# Mutating a minibinder against a DUF4625 domain-containing protein

The target was a DUF4625 domain-containing protein from Bacteroidota.

Target sequence: MKPQLKSGSLLVMLALTVSFFSCKKEKDAHVPPDVVFKTSAGYTSADATVGQGDTLLVGIVATKTEDDLKSFNVSYAYDGASSTTTFHNYFMTSSEYEGYSADTEIITRNQVGTEKWVFSIVDRDGNITQKTLILTVQ

Starting binder sequence: QEEEDPGKFRRRLDNEEEALAVMEDNIRNMRRNAERLYADGDVDEDEYQEQQQQIQQYQQEYEELKREREQQQQ

Here is the predicted structure of the unmutated complex.
């Protein structure tokens, strides 16, 4: 009679437990896309005070991290509004899945106030990187 | 104190109309791009339908803004 068969089952359970922790932690890592503002001459890349009806150029550079790039959105909110309005949306082609760059021309309102401009890149795992500019219009 | 210029006022109105024109052109391009992506096999049926829903929401936002501006201009 061999009562030691249960000892082998216990060792298998311990090994599976360790594997689950390691695999689960690495598989649960959701790394969003890398997105930066262009900073060369002529680009706006930080919060600014601007005039009514001013034209600003904002450039972004997006790079894949773990997942292919899926879409790009530019949205705005005036005067602290709780929700944004879409200004521009774009669906990536297969040639853009690993890298995407875009320039957006923003025309400020003919009205004193604030404008929050949000530039979003979504990857194909649903991770999002957002870059925000607050324009104070005078 | 002669800071106001008739050209400045005209640019304000043009900027608002230009924004609507950019949105309209973008919606048209999104529709064309979504069809091309699906036809080329870059997206499947589920993603194509998701894109169509996003385009429809954007179209509704655009039409609402356009109506508001037209009412203000009358």
């Amino acid at each position: 009679m061999k009562p030691q068969l249960k000892s082998g089952s216990l060792l298998v359970m311990l090994a599976l437990t360790v594997s689950f922790f390691s695999c689960k932690k690495e598989k649960d890592a959701h790394v969003p896309p890398d997105v930066v503002f262009k900073t060369s001459a002529g680009y706006t890349s930080a919060d600014a005070t601007v005039g009514q009806g001013d034209t600003l150029l904002v450039g972004i550079v997006a790079t894949k991290t773990e997942d292919d790039l899926k879409s790009f959105n530019v949205s705005y909110a005036y005067d602290g509004a709780s929700s944004t309005t879409t200004f521009h949306n774009y669906f990536m082609t297969s040639s853009e899945y690993e890298g995407y760059s875009a320039d957006t021309e923003i025309i400020t309102r003919n009205q004193v106030g604030t404008e929050k401009w949000v530039f979003s890149i979504v990857d194909r795992d649903g991770n999002i990187t957002q870059k925000t500019l607050i324009l104070t219009v005078q | 104190q002669e800071e106001e210029d008739p050209g400045k006022f005209r640019r304000r109105l043009d900027n608002e109309e230009e924004a609507l024109a950019v949105m309209e052109d973008n919606i048209r391009n999104m529709r064309r791009n979504a069809e091309r992506l699906y036809a080329d096999g870059d997206v499947d049926e589920d993603e194509y339908q998701e894109q169509q829903q996003q385009i429809q929401q954007y179209q509704q936002e655009y039409e609402e803004l356009k109506r508001e501006r037209e009412q203000q201009q009358q």

All structures and binding effects were computed by a prediction model, not measured.

## Step 1: Ala19Glu/Asp42Glu

The binder's Ala19, in helix 2, grazed target Phe87, while its loop residue Asp42 hydrogen-bonded to target Ser94 and Tyr97. The pair of mutations was predicted to stabilize the complex and was kept. Glu19 packed against Phe87 and hydrogen-bonded to target Tyr76, and Glu42 retained the loop's bonds while adding packing on Ser94. The extra reach of either glutamate may have helped.

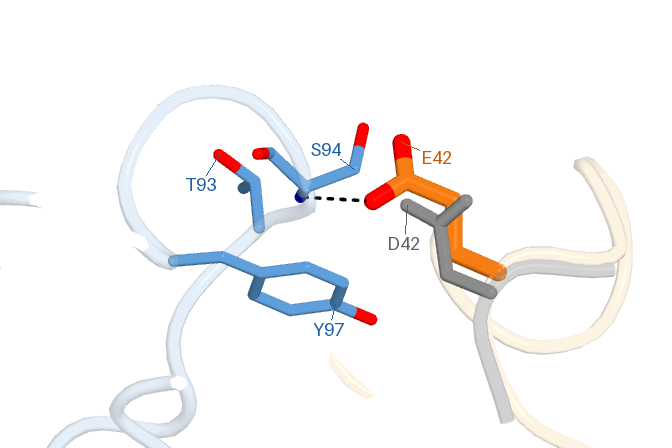
Asp42Glu beside target Thr93, Ser94 and Tyr97, with the old side chain gray, the new one orange and target residues blue. Here and below, any dashes link polar atoms that lie close in one sampled model; the discussion ignores those that don't recur across predictions.

## Step 2: Asp14Glu/Val22Ala/Glu42Lys/Arg69Trp

In the binder, Asp14 had no lasting contact, Val22 rested on target Phe87, Glu42 bonded to target Ser94, and Arg69 brushed target Tyr76. Predicted binding was much weaker, and the variant was dropped. The model could not place it reliably. A lysine side chain cannot accept hydrogen bonds as glutamate does, which made position 42 one suspect among four.

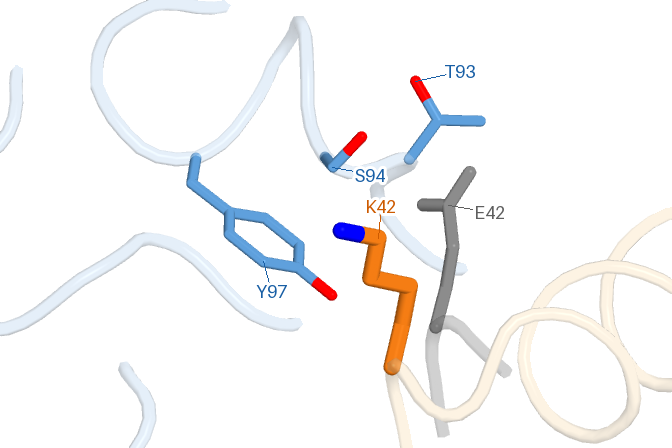
Glu42Lys with target Thr93, Ser94 and Tyr97.

## Step 3: Pro6His/Glu50Arg

Binder Pro6, in helix 1, made no regular contact, and Glu50, in helix 3, formed a salt bridge with target Lys70. These mutations were predicted to destabilize the complex severely and were discarded. No dependable pose emerged. Arginine plausibly turned attraction to Lys70 into repulsion, though Pro6His was not tested separately.

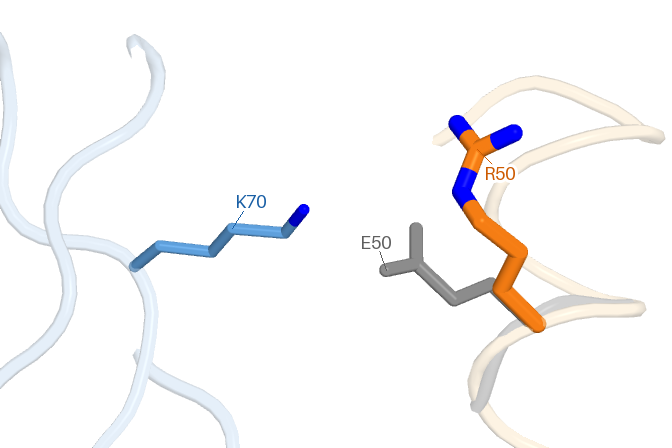
Glu50Arg near target Lys70, with the variant overlaid on the earlier pose.

## Step 4: Ile55Met/Tyr58Leu

On binder helix 3, Ile55 packed against target Phe91. Tyr58 lay against target Thr86, His88 and Asn89 and hydrogen-bonded to the Phe87 backbone. Predicted binding became far weaker, so neither mutation was kept. The binder shifted, with Met55 still on Phe91 but Leu58 disengaged, and its Glu19, Met23 and Glu61 lost contacts too. Leucine's side chain cannot hydrogen-bond, which may have loosened the hold on this strand.

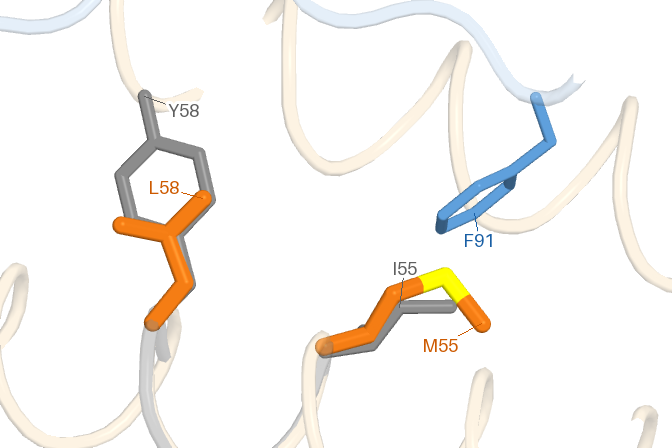
Tyr58Leu and Ile55Met with target Phe91, the old binder overlaid on the new pose.

## Step 5: Gly7Ile/Asn26Thr

Binder Gly7 had no persistent contact, whereas Asn26, in helix 2, hydrogen-bonded to target His88 and the Asn89 backbone. The variant was set aside after a large predicted destabilization. Its position on the target was uncertain. Threonine is shorter than asparagine and may have been unable to reach those partners.

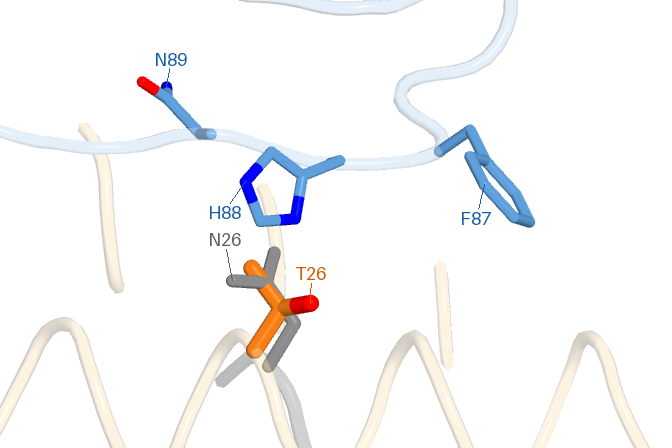
Asn26Thr among target Phe87, His88 and Asn89, overlaid on the earlier pose.

## Step 6: Gly7Arg/Ala34Ser

Neither the binder's Gly7, in helix 1, nor its Ala34, in helix 2, touched the target consistently. Predicted binding was stronger, and this became the best design so far. The new side chains made no steady contacts either, but the pose moved and binder Arg11 engaged target Asn110 through packing and a backbone hydrogen bond. Any benefit seemed indirect, perhaps because arginine favors a helix more than glycine does.

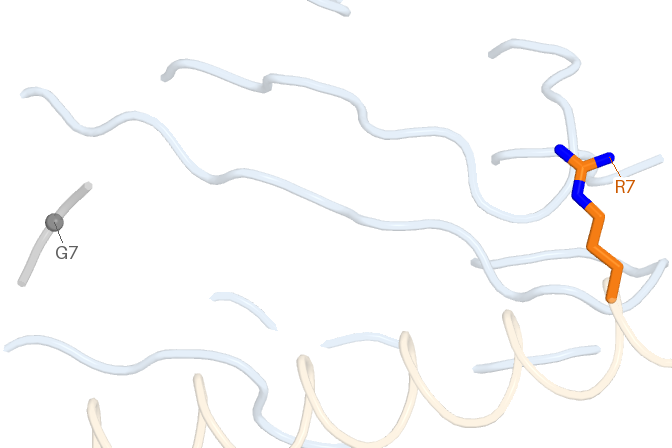
Gly7Arg, with the old binder overlaid on the new pose and no target residue near enough to draw.

## Step 7: Lys8Gln/Gln51Leu/Tyr58Phe/Glu61Gln

Binder Lys8 skimmed target Gln52 and Asn110. On helix 3, Gln51 packed on target Phe91, and Tyr58 and Glu61 hydrogen-bonded to the target backbone at Phe87 and Thr86, respectively. The set was predicted to destabilize the complex greatly and was abandoned. No reliable arrangement was found. Losing the tyrosine hydroxyl or the glutamate charge could have weakened the hold on the strand.

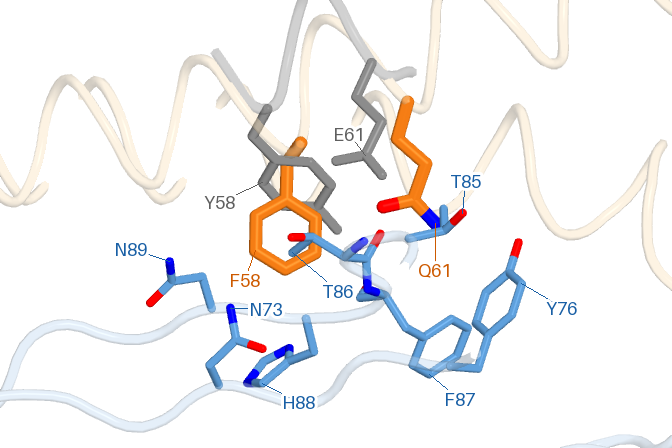
Tyr58Phe and Glu61Gln near target Thr86, Phe87 and Asn89, overlaid on the earlier pose.

## Step 8: Asn26Tyr/Gln51Met

The binder's Asn26 bonded to target His88 and Asn89, and its Gln51 leaned on target Phe91. With both replaced, predicted binding was much weaker, and the variant was dropped. Met51 still met Phe91, while Tyr26 packed along target Thr86 to His88 without the old hydrogen bonds. The binder moved and lost its links to target Asn110 and Tyr76, suggesting that a bulky ring substituted poorly for the small amide.

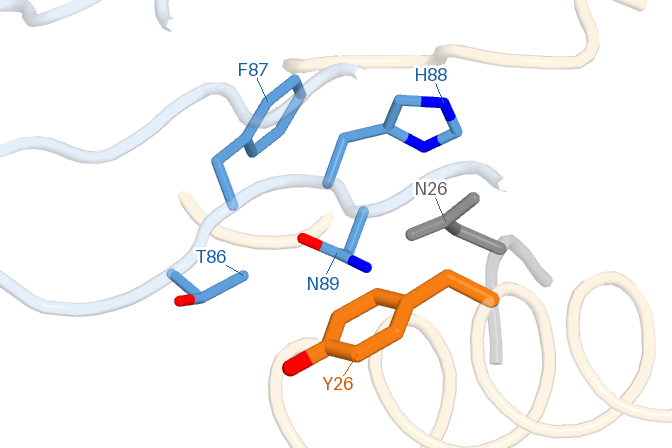
Asn26Tyr against target Thr86, Phe87, His88 and Asn89.

## Step 9: Lys8Asp/Glu61Ala

Binder Lys8 lay at the fringe of target Gln52 and Asn110, and Glu61 hydrogen-bonded to the target's Thr86 backbone. A large predicted destabilization ruled this pair out. Neither new residue held a contact, and the links from binder Arg11 to Asn110 and from Glu19 to target Tyr76 disappeared. Either the missing carboxylate at 61 or the charge reversal at 8 could have contributed.

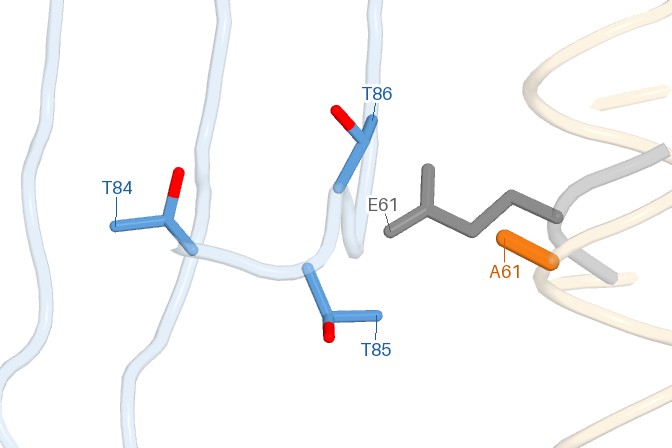
Glu61Ala beside target Thr84, Thr85 and Thr86.

## Step 10: Glu18Gln/Asn26Asp/Glu42Asn/Ile55Val

Binder Glu18 and Ile55 packed on target Ile107 and Phe91, respectively. Asn26 bonded to target His88 and Asn89, and Glu42 to target Ser94. Predicted binding was far weaker, leaving the best design so far unchanged. The model settled on no trustworthy pose. Aspartate lacks asparagine's hydrogen-bond donor, which may have mattered at 26, but the other mutations clouded that reading.

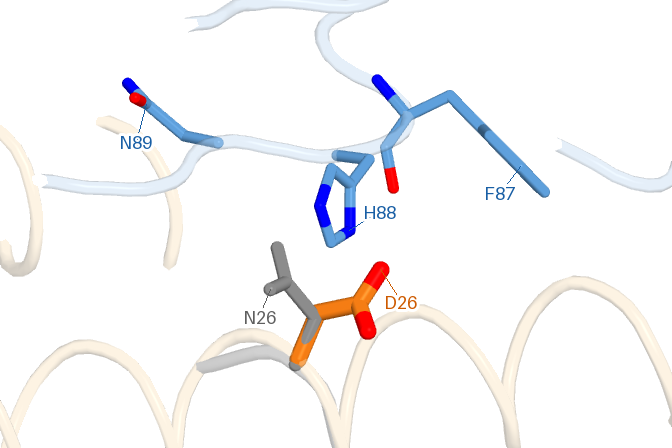
Asn26Asp near target Phe87, His88 and Asn89, overlaid on the earlier pose.

## Step 11: Arg11Ala/Leu65Phe

Arg11, in binder helix 1, packed on and hydrogen-bonded to target Asn110. Leu65, in helix 3, lightly touched target Tyr76 and Thr85. The pair was predicted to destabilize the complex and was not kept. In a changed pose, Ala11 packed on target Phe87 and Trp117 and formed backbone bonds with target Glu105 and Ile107, while Phe65 had no steady partner. The new contacts apparently did not offset the rearrangement, which cost binder Asn26 its bond to target His88.

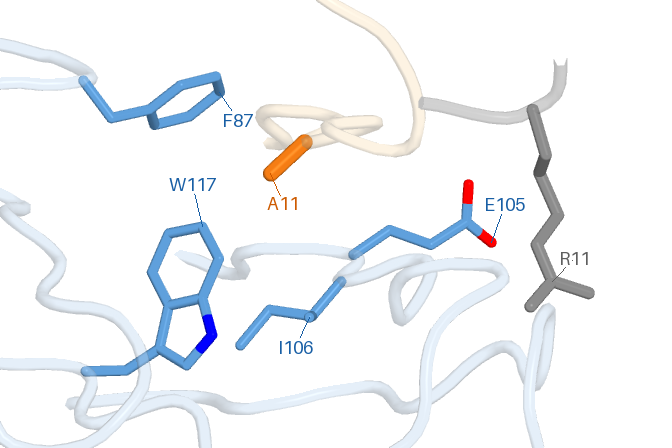
Arg11Ala with target Phe87, Glu105, Ile106 and Trp117, the old binder overlaid on the new pose.

## Step 12: Arg10Lys/Asn15Asp/Glu18Tyr/Tyr58Glu

Binder Arg10 had no stable contact, Asn15 grazed the target around Asn110, and Glu18 packed on target Ile107. Tyr58 lay on target Thr86 and Asn89 and bonded to the Phe87 backbone. Together the mutations were predicted to stabilize the complex, and all were carried forward.

Lys10 now packed on Ile107, which Tyr18 only brushed. Asp15 lay against target Arg109 and Asn110 and hydrogen-bonded to the Asn110 backbone, as binder Arg11 let go. Glu58 packed on and bonded to Thr86. An acid probably suited the neighborhood of Arg109, and position 58 seemed to need a suitable hydrogen-bonding group more than a ring, though no mutation could be credited alone.

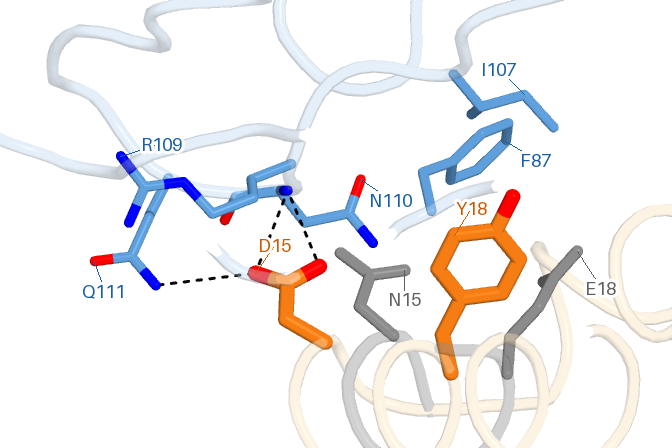
Asn15Asp and Glu18Tyr near target Phe87, Ile107, Arg109 and Asn110, the old binder overlaid on the new pose.

## Step 13: Arg11Lys/Val22Ala

The binder's Arg11 no longer had a steady partner, and its Val22 sat on target Phe87. Predicted binding was essentially unchanged, and the mutations were not adopted. Lys11 bonded to target Gln52 and packed on target Asn110, while Ala22 still reached Phe87. A smaller side chain thus seemed tolerable at 22, unless Lys11 masked a loss.

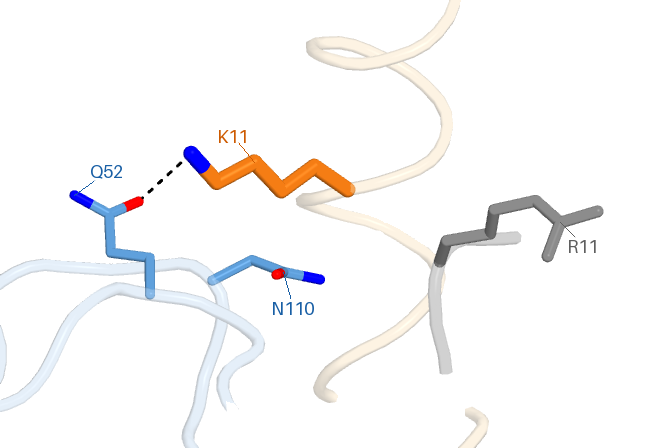
Arg11Lys with target Gln52 and Asn110, the old binder overlaid on the new pose.

## Step 14: Lys10Arg/Gln54Phe

Binder Lys10 rested on target Ile107, and Gln54, in helix 3, packed on target Phe91 and hydrogen-bonded to target Asn89. Predicted binding was much weaker, so the variant was discarded. The pose changed, neither new residue held a contact, and binder Asp15 left target Arg109 and Asn110. Phenylalanine could not reproduce the amide's bond, although reverting position 10 may also have counted.

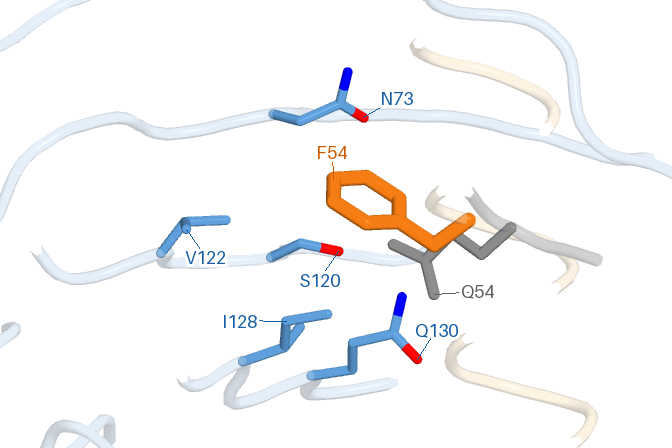
Gln54Phe near target Asn73, Ser120, Val122, Ile128 and Gln130, the old binder overlaid on the new pose.

## Step 15: Asp15Gln/Asn33Gln/Glu47Met/Glu50Val

Binder Asp15 engaged target Arg109 and Asn110, and Asn33 lay against target Tyr90 and Phe91. Glu47 and Glu50 formed salt bridges with target Arg124 and Lys70, respectively. The set was predicted to destabilize the complex strongly and was dropped. In a shifted pose, Gln33 preserved its contacts, but Gln15 only skimmed Arg109, Met47 merely packed on the two basic residues, and Val50 disengaged. Removing acids that faced positive charges was the likeliest cause.

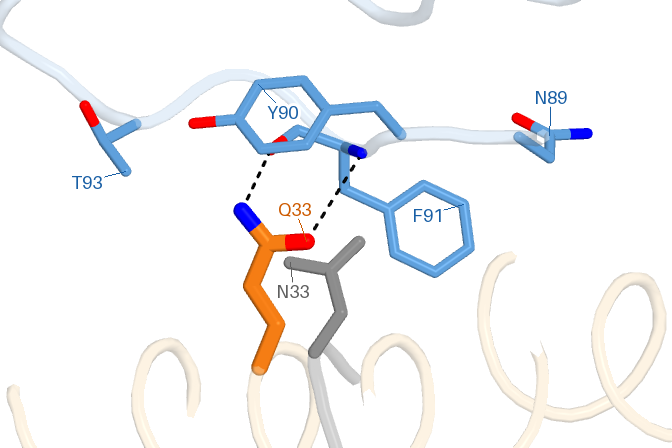
Asn33Gln beside target Asn89, Tyr90, Phe91 and Thr93.

## Step 16: Gln54Arg/Glu58Arg

On binder helix 3, Gln54 contacted target Asn89 and Phe91, and Glu58 bonded to target Thr86. Predicted binding was far weaker with the two arginines, and neither was retained. The binder could not be placed with confidence. These long, positive side chains cannot accept hydrogen bonds and may have fitted poorly against the strand.

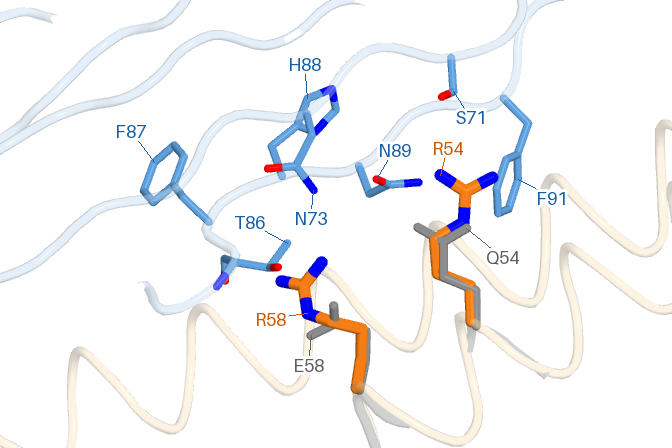
Gln54Arg and Glu58Arg near target Thr86, Asn89 and Phe91, overlaid on the earlier pose.

## Step 17: Asp15Glu/Val22Ile/Asn33His/Gln54Asn

Binder Asp15 bonded to the target's Asn110 backbone, Val22 packed on target Phe87, Asn33 met target Tyr90 and Phe91, and Gln54 bonded to target Asn89. A large destabilization was predicted, and the variant was set aside. Ile22 and His33 kept their contacts, but longer Glu15 touched only target Arg109, and shorter Asn54 lost Asn89. Binder Glu58 also lost its bond to target Thr86. Side-chain length therefore seemed to matter even when the chemistry was conserved.

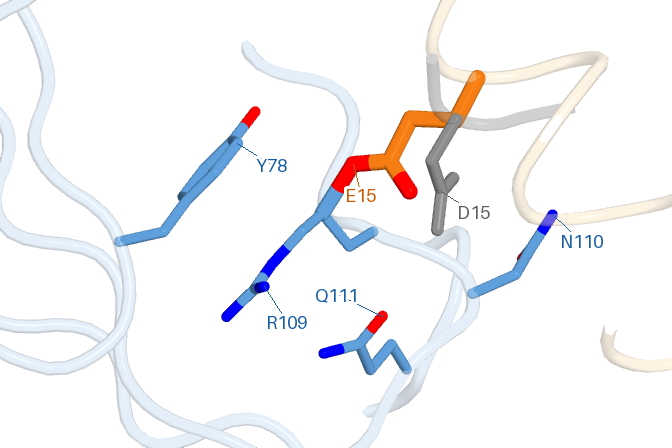
Asp15Glu with target Tyr78, Arg109, Asn110 and Gln111.

## What this target wants from a binder

The best design overall came from step 12 and included the mutations of steps 1 and 6. Its predicted binding was much stronger than that of the starting design, with a confidently modelled interface.

Final binder sequence: QEEEDPRKFKRRLDDEEYELAVMEDNIRNMRRNSERLYADGEVDEDEYQEQQQQIQQEQQEYEELKREREQQQQ

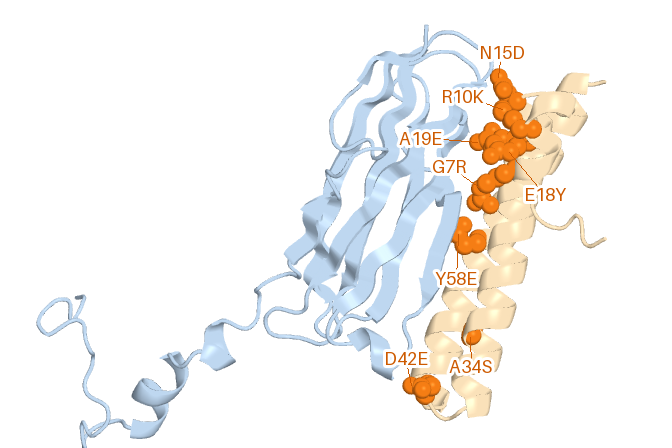
The final complex, with the target pale blue, the binder pale orange and side chains that differ from the start as orange spheres.

The predictions favored a binder that covered the target strand from Thr85 to Phe91 with both packing and hydrogen bonds. Binder Met30, Asn33, Ser34, Leu37, Gln51 and Gln54 surrounded target Phe91, while Arg7, Val22 and Asn26 met target Phe87. Binder Met23 and Lys10 packed on target Thr85 and Ile107, respectively. Along the strand, the preferred hydrogen-bonding residues were asparagine at 26, glutamine at 54 and glutamate at 58.

Around this core, the predictions favored acidic binder residues: Glu47 and Glu50 opposite target Arg124 and Lys70, Asp15 at target Arg109 and Asn110, Glu19 at target Tyr76, and Glu42 at target Ser94.

Most mutations came in groups, so individual preferences remained inferences. Taken together, the predictions argued against neutralizing or reversing the acids that faced the target, placing purely hydrophobic side chains at 54 or 58, replacing Asn26, and lengthening Asp15 or shortening Gln54.